The target is a cupin domain-containing protein from unclassified Acidobacteriota.

Target sequence: MPGVKDASHLYEVERRAYHAERPGFRITELQISPAQTVPWHCHSNIQDTFYIIEGQLRLFLREPKEEVLLGPGDTYSVAPKRPHLVTNACNRSTTFLVLQGIGEYDYVPLVPEAH

Starting antibody Fv, numbered sequentially along each chain: VH: QVQLQESGPGLVAPSQSLSITCTVSGFSLTLFDVNWVRQPPGKGLEWLGMINHKGTTYYNSALKSRLSISKDNSKSQVFLKMNSLHTDDTARYYCARVGPGAMDYWGQGTTVTVSS VL: DIVLTQSPASLSASVGETVTITCRASGNIYEELAWYQQKQGKSPQLLVYYADILADGVPSRFSGSGSGTQYSLKINSLQPDDFGSYYCQHFGKIYTFGGGTKLEIK

Predicted starting complex, target first:
């Protein structure tokens, strides 16, 4: 599916805050419930770097297949074009930063949004 | 420890209504979605419906005219109501918690027999 | 609505054998598929989600695969405790089960 520049309507979160947005770089804070995910997607140009503030995040990745569990203070970087699925691994809200850059942001959905 | 437990009437007459309560513990209904699933004797699993963490409901289209799902977050209870029962509604009824997409914890189920 | 067709409906196999159960979707489900095991008289238990991710505690002799409309559950080196029924299931805002596969040990 084609990449989009604004993915805020493609998945639901408890809270979203933007801490920085400059040409080629942005920092987003997300808070998700155990029921919410960031669906399978990739980014054409930028690296995602996750930083966990509170809770527990479980990332599932492809190319190659990988599963990563992250607690507060942990980081993990996902290369451009690498498919990933972001889940909440605990029974409470998980809050994390996504540092995105350097390059033009897009969001390439790998699953359609269900109605 | 995550637990779900169904409680229902056991025996119900045709044309009457079925009410089942799912009592949950070890997680919050404001954070997790819950499905209802049934299984007639000797047959497969049939999805009935879901209530999500925000209270939105989704139903099996073949049954939706007879189904109602609701919840009470403060009591940790999810409710299933089915009207106009037929003998074909005889089944074991389950509630199940949704993890990332799939049903990761299931109750033990409760058997409902619809018989005159 | 998505329809899932499981095959075979039943099969018999010996301890130590490898079996494969298939699930075909009526349209692309983008790996939003789970597999459940149900032992006689018990509640279903999750084995696999997102087509190929094992649930916690599930032995590695179970594996899921597939994409698009074609999915499989493989059980290597069958154990006596593996007999029972297996269901595939598509998950989204509405959910659909396959018809089930009954696995009987010879």
């Amino acid at each position: 599916m084609p990449g989009v520049k604004d993915a805020s309507h493609l998945y639901e979160v408890e809270r979203r805050a933007y801490h920085a947005e400059r040409p080629g770089f942005r920092i987003t804070e997300l808070q998700i419930s155990p029921a919410q995910t960031v669906p399978w997607h990739c980014h054409s140009n930028i690296q995602d770097t996750f930083y966990i503030i509170e809770g527990q995040l479980r990332l599932f990745l492809r190319e190659p297949k990988e599963e990563v569990l992250l607690g507060p203070g942990d980081t993990y970087s996902v290369a451009p074009k690498r498919p990933h699925l972001v889940t909440n691994a605990c029974n409470r809200s998980t809050t994390f930063l996504v540092l995105q850059g350097i390059g033009e942001y897009d969001y390439v959905p790998l699953v359609p949004e269900a109605h | 420890q995550v637990q779900l437990q169904e409680s229902g009437p056991g025996l119900v007459a045709p044309s009457q209504s079925l009410s089942i309560t799912c009592t949950v513990s070890g997680f919050s209904l404001t954070l997790f979605d819950v499905n209802w699933v049934r299984q007639p004797p000797g047959k497969g699993l049939e999805w009935l419906g879901m209530i999500n963490h925000k209270g939105t409901t989704y139903y099996n289209s073949a049954l939706k005219s007879r189904l109602s799902i609701s919840k009470d977050n403060s009591k940790s209870q999810v409710f299933l109501k089915m009207n106009s029962l037929h003998t074909d509604d005889t089944a074991r009824y389950y509630c199940a918690r949704v993890g990332p997409g799939a049903m990761d914890y299931w109750g033990q189920g409760t058997t409902v027999t619809v018989s005159s | 609505d998505i329809v899932l067709t499981q095959s075979p409906a039943s099969l018999s196999a010996s301890v130590g054998e490898t079996v494969t159960i298939t699930c075909r979707a009526s349209g692309n489900i983008y790996e939003e598929l789970a597999w459940y095991q149900q032992k006689q008289g018990k509640s279903p238990q999750l084995l696999v989600y997102y087509a190929d991710i094992l649930a916690d505690g599930v032995p590695s002799r179970f594996s899921g695969s597939g994409s698009g409309t074609q999915y499989s559950l493989k059980i290597n080196s069958l154990q006596p405790d593996d007999f029972g029924s297996y269901y595939c299931q598509h998950f989204g805002k509405i959910y659909t089960f396959g018809g089930g596969t009954k696995l009987e040990i010879k």

All structures and binding effects here are computed estimates, and only experiment could confirm them.

Benchmarked against the starting design, which is the first incumbent, the light Y50D/D52Y mutant is predicted to bind far more weakly. Both positions lie in CDR-L2, where light Y50 rests against target W40 and L85 and light D52 forms a salt bridge with target K65. The mutant puts an acid beside hydrophobic side chains and takes one away from a lysine. It cannot be placed reliably on the target, and either substitution could be responsible.

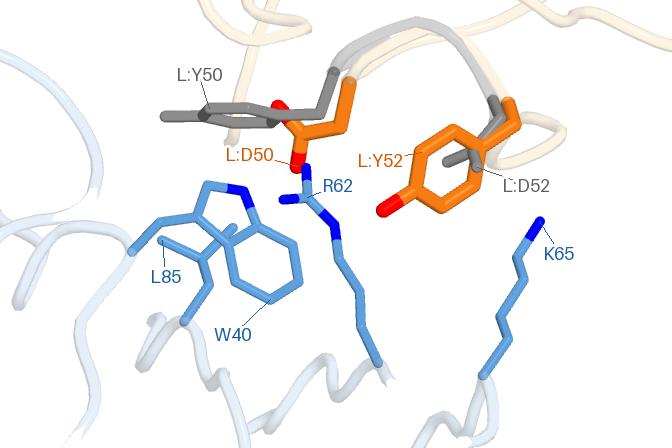
Light Y50D/D52Y laid onto the earlier design's pose, with old side chains in gray, new ones in orange and target W40, R62, K65 and L85 in blue. In every panel, a dashed line is a polar contact in that particular model; some don't hold up in repeat predictions, and the text doesn't count them.

The short version for light Y50R/I53L: worse predicted binding. Light R50 still reaches target L85 but loses W40, while light L53 sits against target F60 as the isoleucine did. Heavy M50 and Y58 pick up target H115, without making up the difference. A charged, flexible side chain may suit this hydrophobic patch less well than a ring, although the two substitutions cannot be separated.

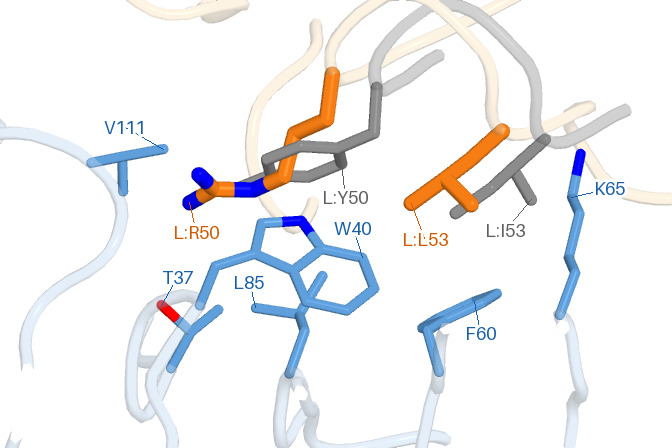
Light Y50R/I53L, shown with target T37, W40, F60, K65, L85 and V111.

For light D52N, computed binding is far weaker than the incumbent's. Asparagine is nearly the same size as aspartate, but it has no charge with which to form the salt bridge to target K65, and no dependable pose emerges. Since the substitution is made alone, it suggests that the negative charge at this position matters.

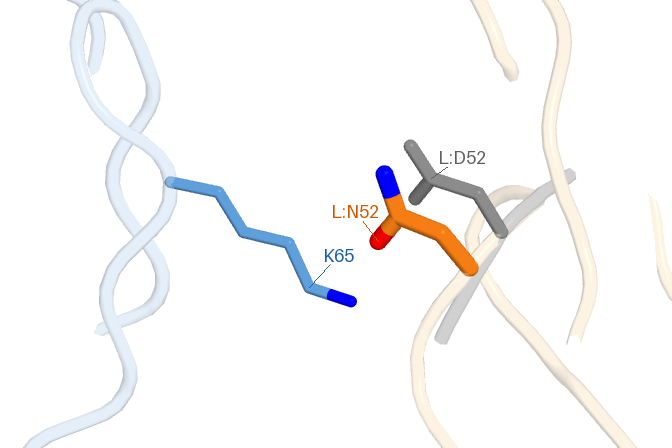
Light D52N, shown with target K65.

Our model suggests that heavy L31R with light D52R severely hinders recognition of the target. In the incumbent, heavy L31 in CDR-H1 lies against target P34 and R92, and light D52 pairs with target K65. Each new arginine would bring a positive charge close to a basic target residue, so repulsion is plausible at both sites. The mutant's placement is too uncertain to check this.

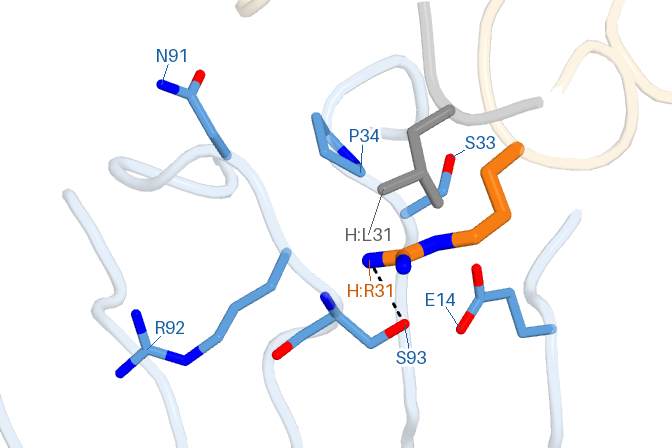
Heavy L31R, shown with target E14, S33, P34, N91, R92 and S93.

Set against the incumbent, heavy F32I ranks far lower in predicted binding. The CDR-H1 phenylalanine contacts target P34 and N91, whereas the isoleucine mutant has no well-defined binding position. Aromatic rings often stack well on proline, and a smaller, branched side chain probably cannot supply the same flat surface. Hydrophobicity alone seems insufficient here.

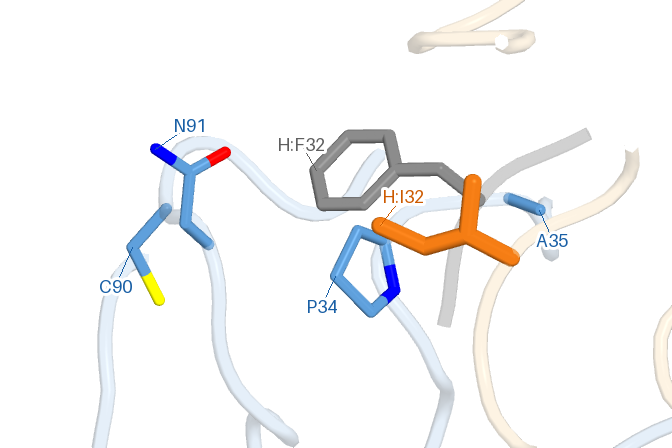
Heavy F32I, shown with target P34, A35, C90 and N91.

For light K93L, the prediction is much worse binding. This CDR-L3 lysine only grazes A114 and H115 at the target's C-terminus, yet with leucine the complex can no longer be modelled with confidence. Such slight contacts do not explain so large a loss. The lysine's charge or its influence on the loop may contribute.

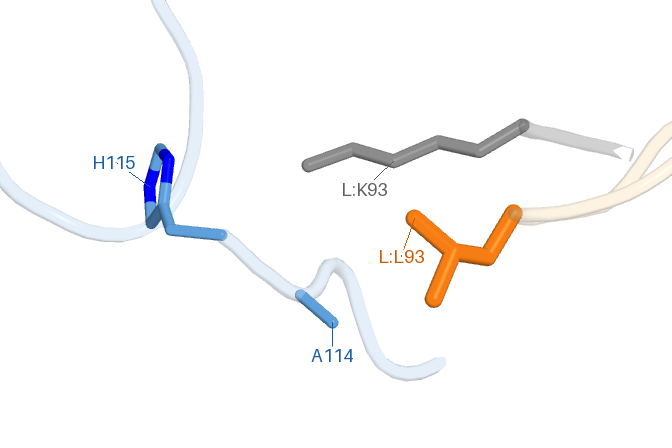
Light K93L, shown with target A114 and H115.

The light Y30F/D52R mutant has an expected affinity far below the incumbent's. Light Y30 in CDR-L1 leans on target V111 and P112, and phenylalanine keeps its ring while dropping the hydroxyl. Arginine at light 52 reverses the charge facing target K65. No trustworthy pose results, but merely neutralizing light D52 is already very costly, so little can be concluded about Y30F.

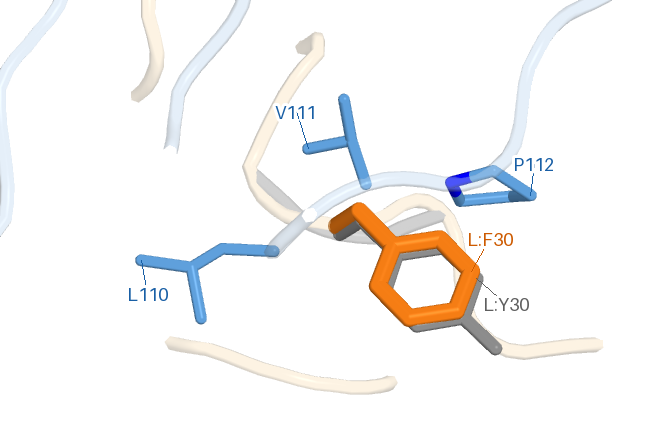
Light Y30F laid onto the earlier design's pose, with target L110, V111 and P112.

The model indicates that heavy F32I with light D52W greatly impairs recognition. The pair removes the ring against target P34 and N91 and replaces the acid facing target K65 with a bulky indole. The mutant finds no convincing position on the target. Heavy F32I does comparable damage alone, so this shows only that the tryptophan fails to rescue it.

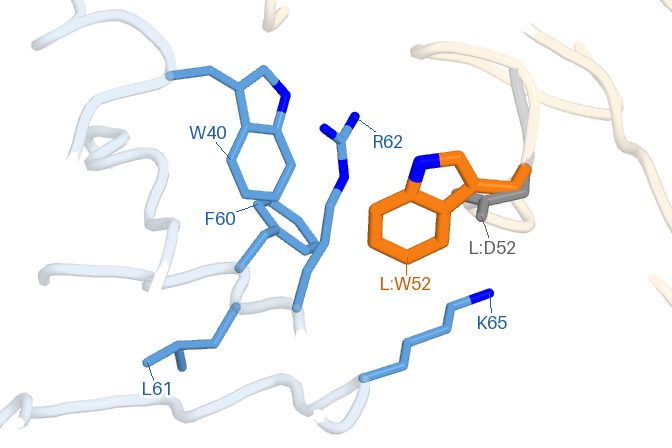
Light D52W laid onto the earlier design's pose, with target W40, F60, L61, R62 and K65.

Compared with the incumbent, light Y50K is predicted to bind much less well. The tyrosine covers target W40 and L85, and with lysine in its place the pose becomes unreliable. This isolates light 50 as a sensitive position. Aspartate, arginine and lysine have all appeared here in poorer mutants, consistent with a patch that favors a broad, uncharged side chain.

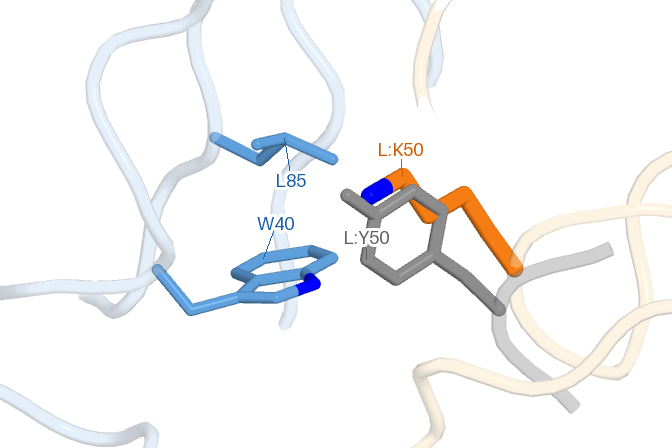
Light Y50K, shown with target W40 and L85.

In brief, heavy L31R/D33S is predicted to bind worse than the incumbent. Heavy L31 touches target P34 and R92, while heavy D33, also in CDR-H1, only skims target A35. Swapping in an arginine and removing an acid both make the loop more positive, which may be unwelcome near target R92. The mutant's pose is uncertain, so that explanation stays tentative and neither substitution can be singled out.

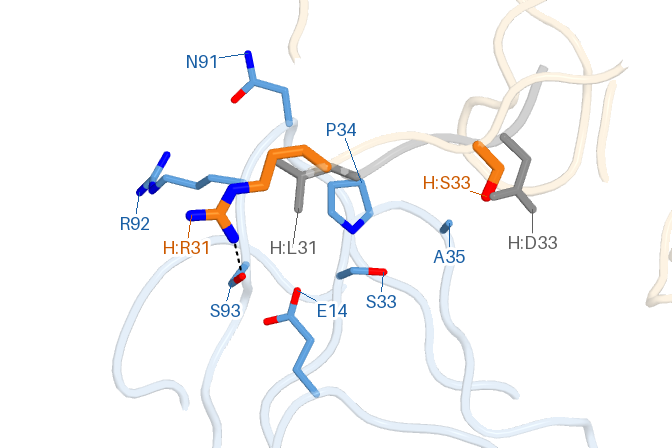
Heavy L31R/D33S, shown with target E14, S33, P34, A35, N91, R92 and S93.

With heavy Y58E and light Y50F, predicted binding is about on par with that of the incumbent, which stays in place. Heavy 58 in CDR-H2 makes no lasting target contact as either tyrosine or glutamate. Light F50 keeps target L85 but loses W40. Unless the substitutions offset each other, an aromatic ring at light 50 seems to matter more than its hydroxyl or that particular tryptophan contact.

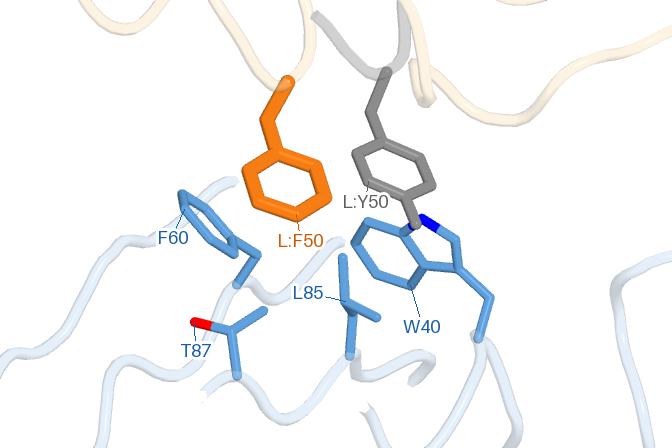
Light Y50F, shown with target W40, F60, L85 and T87.

Our model suggests that heavy H53K strongly hinders recognition. The CDR-H2 histidine sits against target Q36, and the lysine mutant cannot be positioned with any assurance. A compact ring that can both donate and accept hydrogen bonds may fit this polar surface better than a long, positively charged chain.

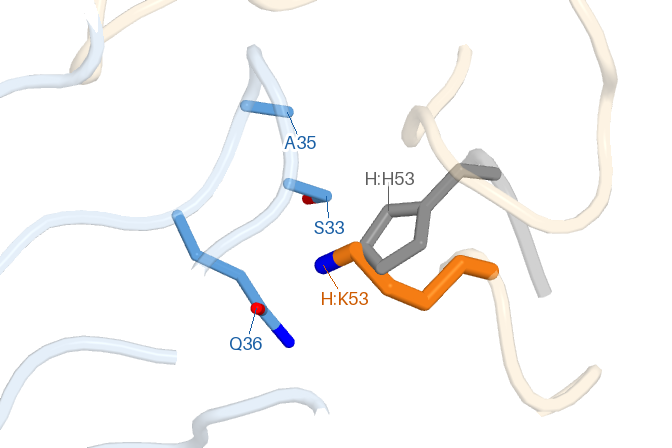
Heavy H53K, shown with target S33, A35 and Q36.

Benchmarked against the incumbent, heavy K54R ranks higher for predicted binding. The CDR-H2 lysine forms a salt bridge with target E12. Arginine retains it, lies more closely along that glutamate and adds a hydrogen bond to the backbone of target V13. Its broad guanidinium group, with more hydrogen-bond donors, probably explains the gain. Light D52 meanwhile loses its salt bridge with target K65, so that exact pairing appears dispensable even though the aspartate has been hard to replace. Heavy K54R is carried forward as the new incumbent.

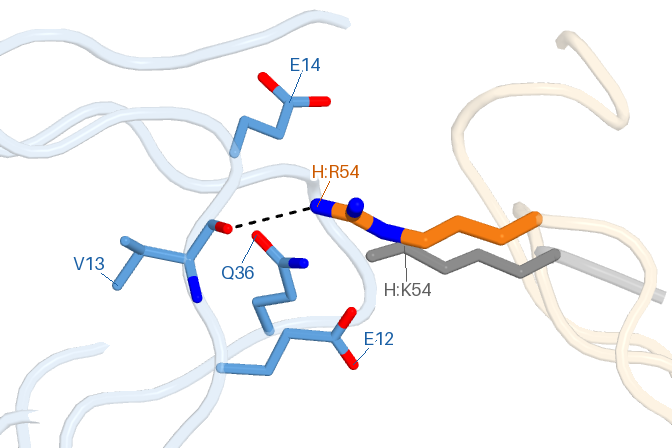
Heavy K54R, shown with target E12, V13, E14 and Q36.

The short version for heavy L31Y/G99A: worse expected binding. In the new incumbent, heavy L31 contacts target P34 and R92 and makes a backbone-to-backbone hydrogen bond with target A35. Tyrosine keeps only P34, and heavy A99 in CDR-H3 loses the glycine's faint contact with that proline.

Elsewhere, heavy P100 gains target T37, light Y30 trades target M1 for L110, and light D52 exchanges a backbone hydrogen bond to target K65 for the salt bridge. These gains apparently do not offset the weaker fit around CDR-H1.

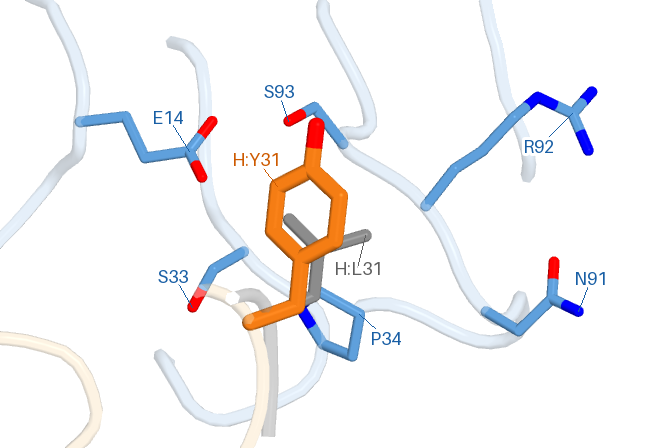
Heavy L31Y from the L31Y/G99A mutant, shown with target E14, S33, P34, N91, R92 and S93.

Taken alone, heavy L31Y gives computed binding weaker than the incumbent's. The tyrosine now reaches both target P34 and R92, but the backbone hydrogen bond to target A35 is again missing. Heavy R54 fits less closely against target E12, light Y50 loses target W40, and light D52 loses its backbone hydrogen bond to target K65. In this arrangement, the larger ring may nudge the antibody enough to loosen distant contacts.

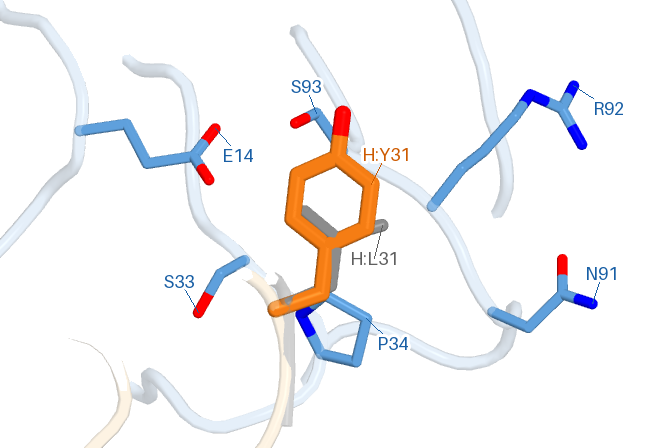
Heavy L31Y as a single substitution, shown with target E14, S33, P34, N91, R92 and S93.

The model indicates that heavy P100A sharply reduces recognition. The CDR-H3 proline rests on T87 in a target strand, whereas alanine leaves it and only brushes target P34. Heavy L31 loses target R92, light Y30 loses target M1, and light D52 loses its backbone hydrogen bond to target K65. New contacts from light Y30 to target L110 and light K93 to target A114 do not compensate, nor does the restored salt bridge from light D52. Proline probably both fills this spot and holds the loop in shape.

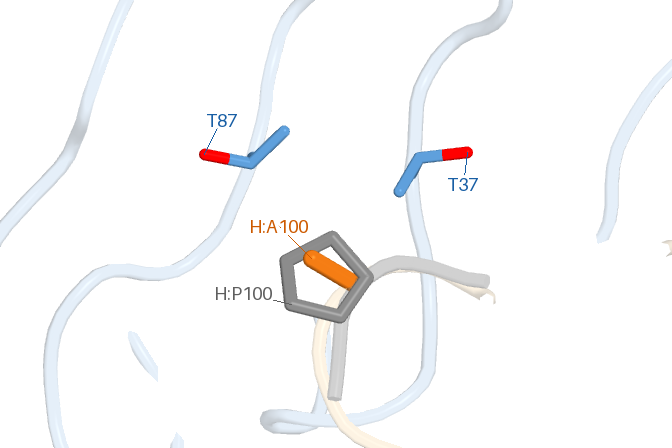
Heavy P100A, shown with target T37 and T87.

Set against the incumbent, heavy L31Y with light E32R is predicted to bind more strongly. Heavy Y31 again contacts target P34 and R92 without the backbone hydrogen bond to A35. In CDR-L1, light E32 only grazes target V111, but arginine makes a hydrogen bond to the backbone of target L10, which its long reach and donor groups allow.

The pose also shifts. Heavy H53 gives up a hydrogen bond to target Q36 for one to E14 and settles against E14 and S33, while heavy R54 loses its contact and salt bridge with target E12. Because heavy L31Y alone is detrimental, light E32R accounts for the turnaround, though whether it needs the tyrosine is untested. Both substitutions are kept.

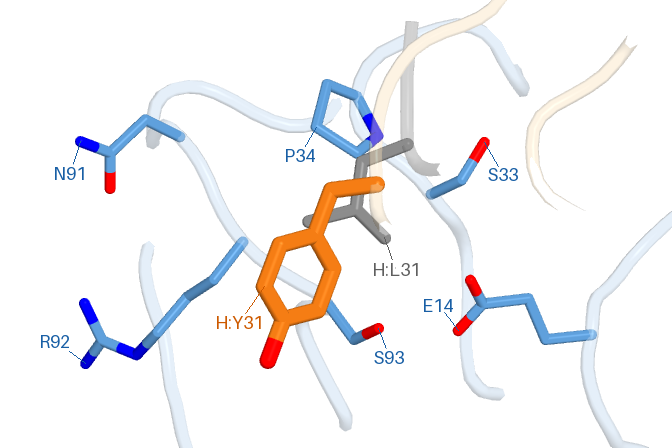
Heavy L31Y from the mutant that also carries light E32R, shown with target E14, S33, P34, N91, R92 and S93.

The best design overall combines heavy L31Y/K54R with light E32R. It is predicted to bind far better than the starting antibody, and its interface is modelled with confidence.

Final sequence: VH: QVQLQESGPGLVAPSQSLSITCTVSGFSLTYFDVNWVRQPPGKGLEWLGMINHRGTTYYNSALKSRLSISKDNSKSQVFLKMNSLHTDDTARYYCARVGPGAMDYWGQGTTVTVSS VL: DIVLTQSPASLSASVGETVTITCRASGNIYERLAWYQQKQGKSPQLLVYYADILADGVPSRFSGSGSGTQYSLKINSLQPDDFGSYYCQHFGKIYTFGGGTKLEIK

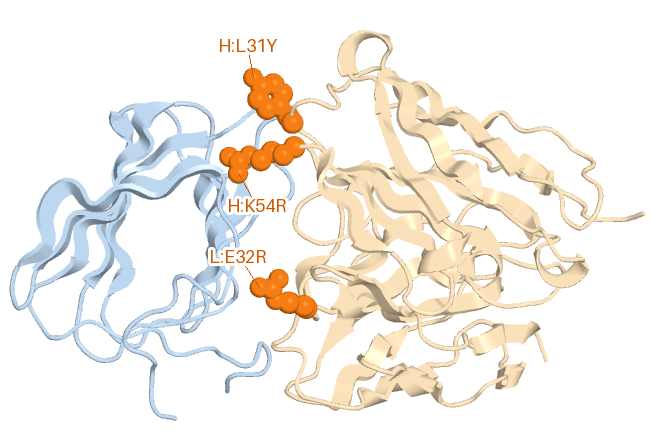
The whole final complex, with the target in pale blue, the binder in pale orange and the side chains that differ from the start as orange spheres.

The predictions favor a binder that covers this target's exposed nonpolar side chains with rings. Heavy F32 belongs against target P34 and N91, and heavy P100 against target T87. Light 50 favors an aromatic residue: the final tyrosine spans target T37, P39, W40 and L85 and makes a hydrogen bond to T37. Supporting contacts come from heavy Y31 on target P34 and R92, heavy V98 on A35, light Y30 on P109, light E31 on W40 and light I53 on F60.

Along target residues 10 to 14, the predictions favor hydrogen-bond donors and positive charge. In the final pose, light R32 reaches the backbone of target L10, light K93 forms a salt bridge with target E12, and heavy H53 and R54 engage the side chain and backbone of target E14. Light 52 favors an acid, which now pairs with target R62. Several partners change as the pose shifts, so matching the chemistry of a patch appears more useful than preserving an individual pairing.

The predictions argue against charged residues at light 50, removal of the acid at light 52, isoleucine at heavy 32, lysine at heavy 53, alanine at heavy 100 and leucine at light 93. Arginine at heavy 31 appears only in poorer double mutants, and tyrosine there is supported only in the company of light R32.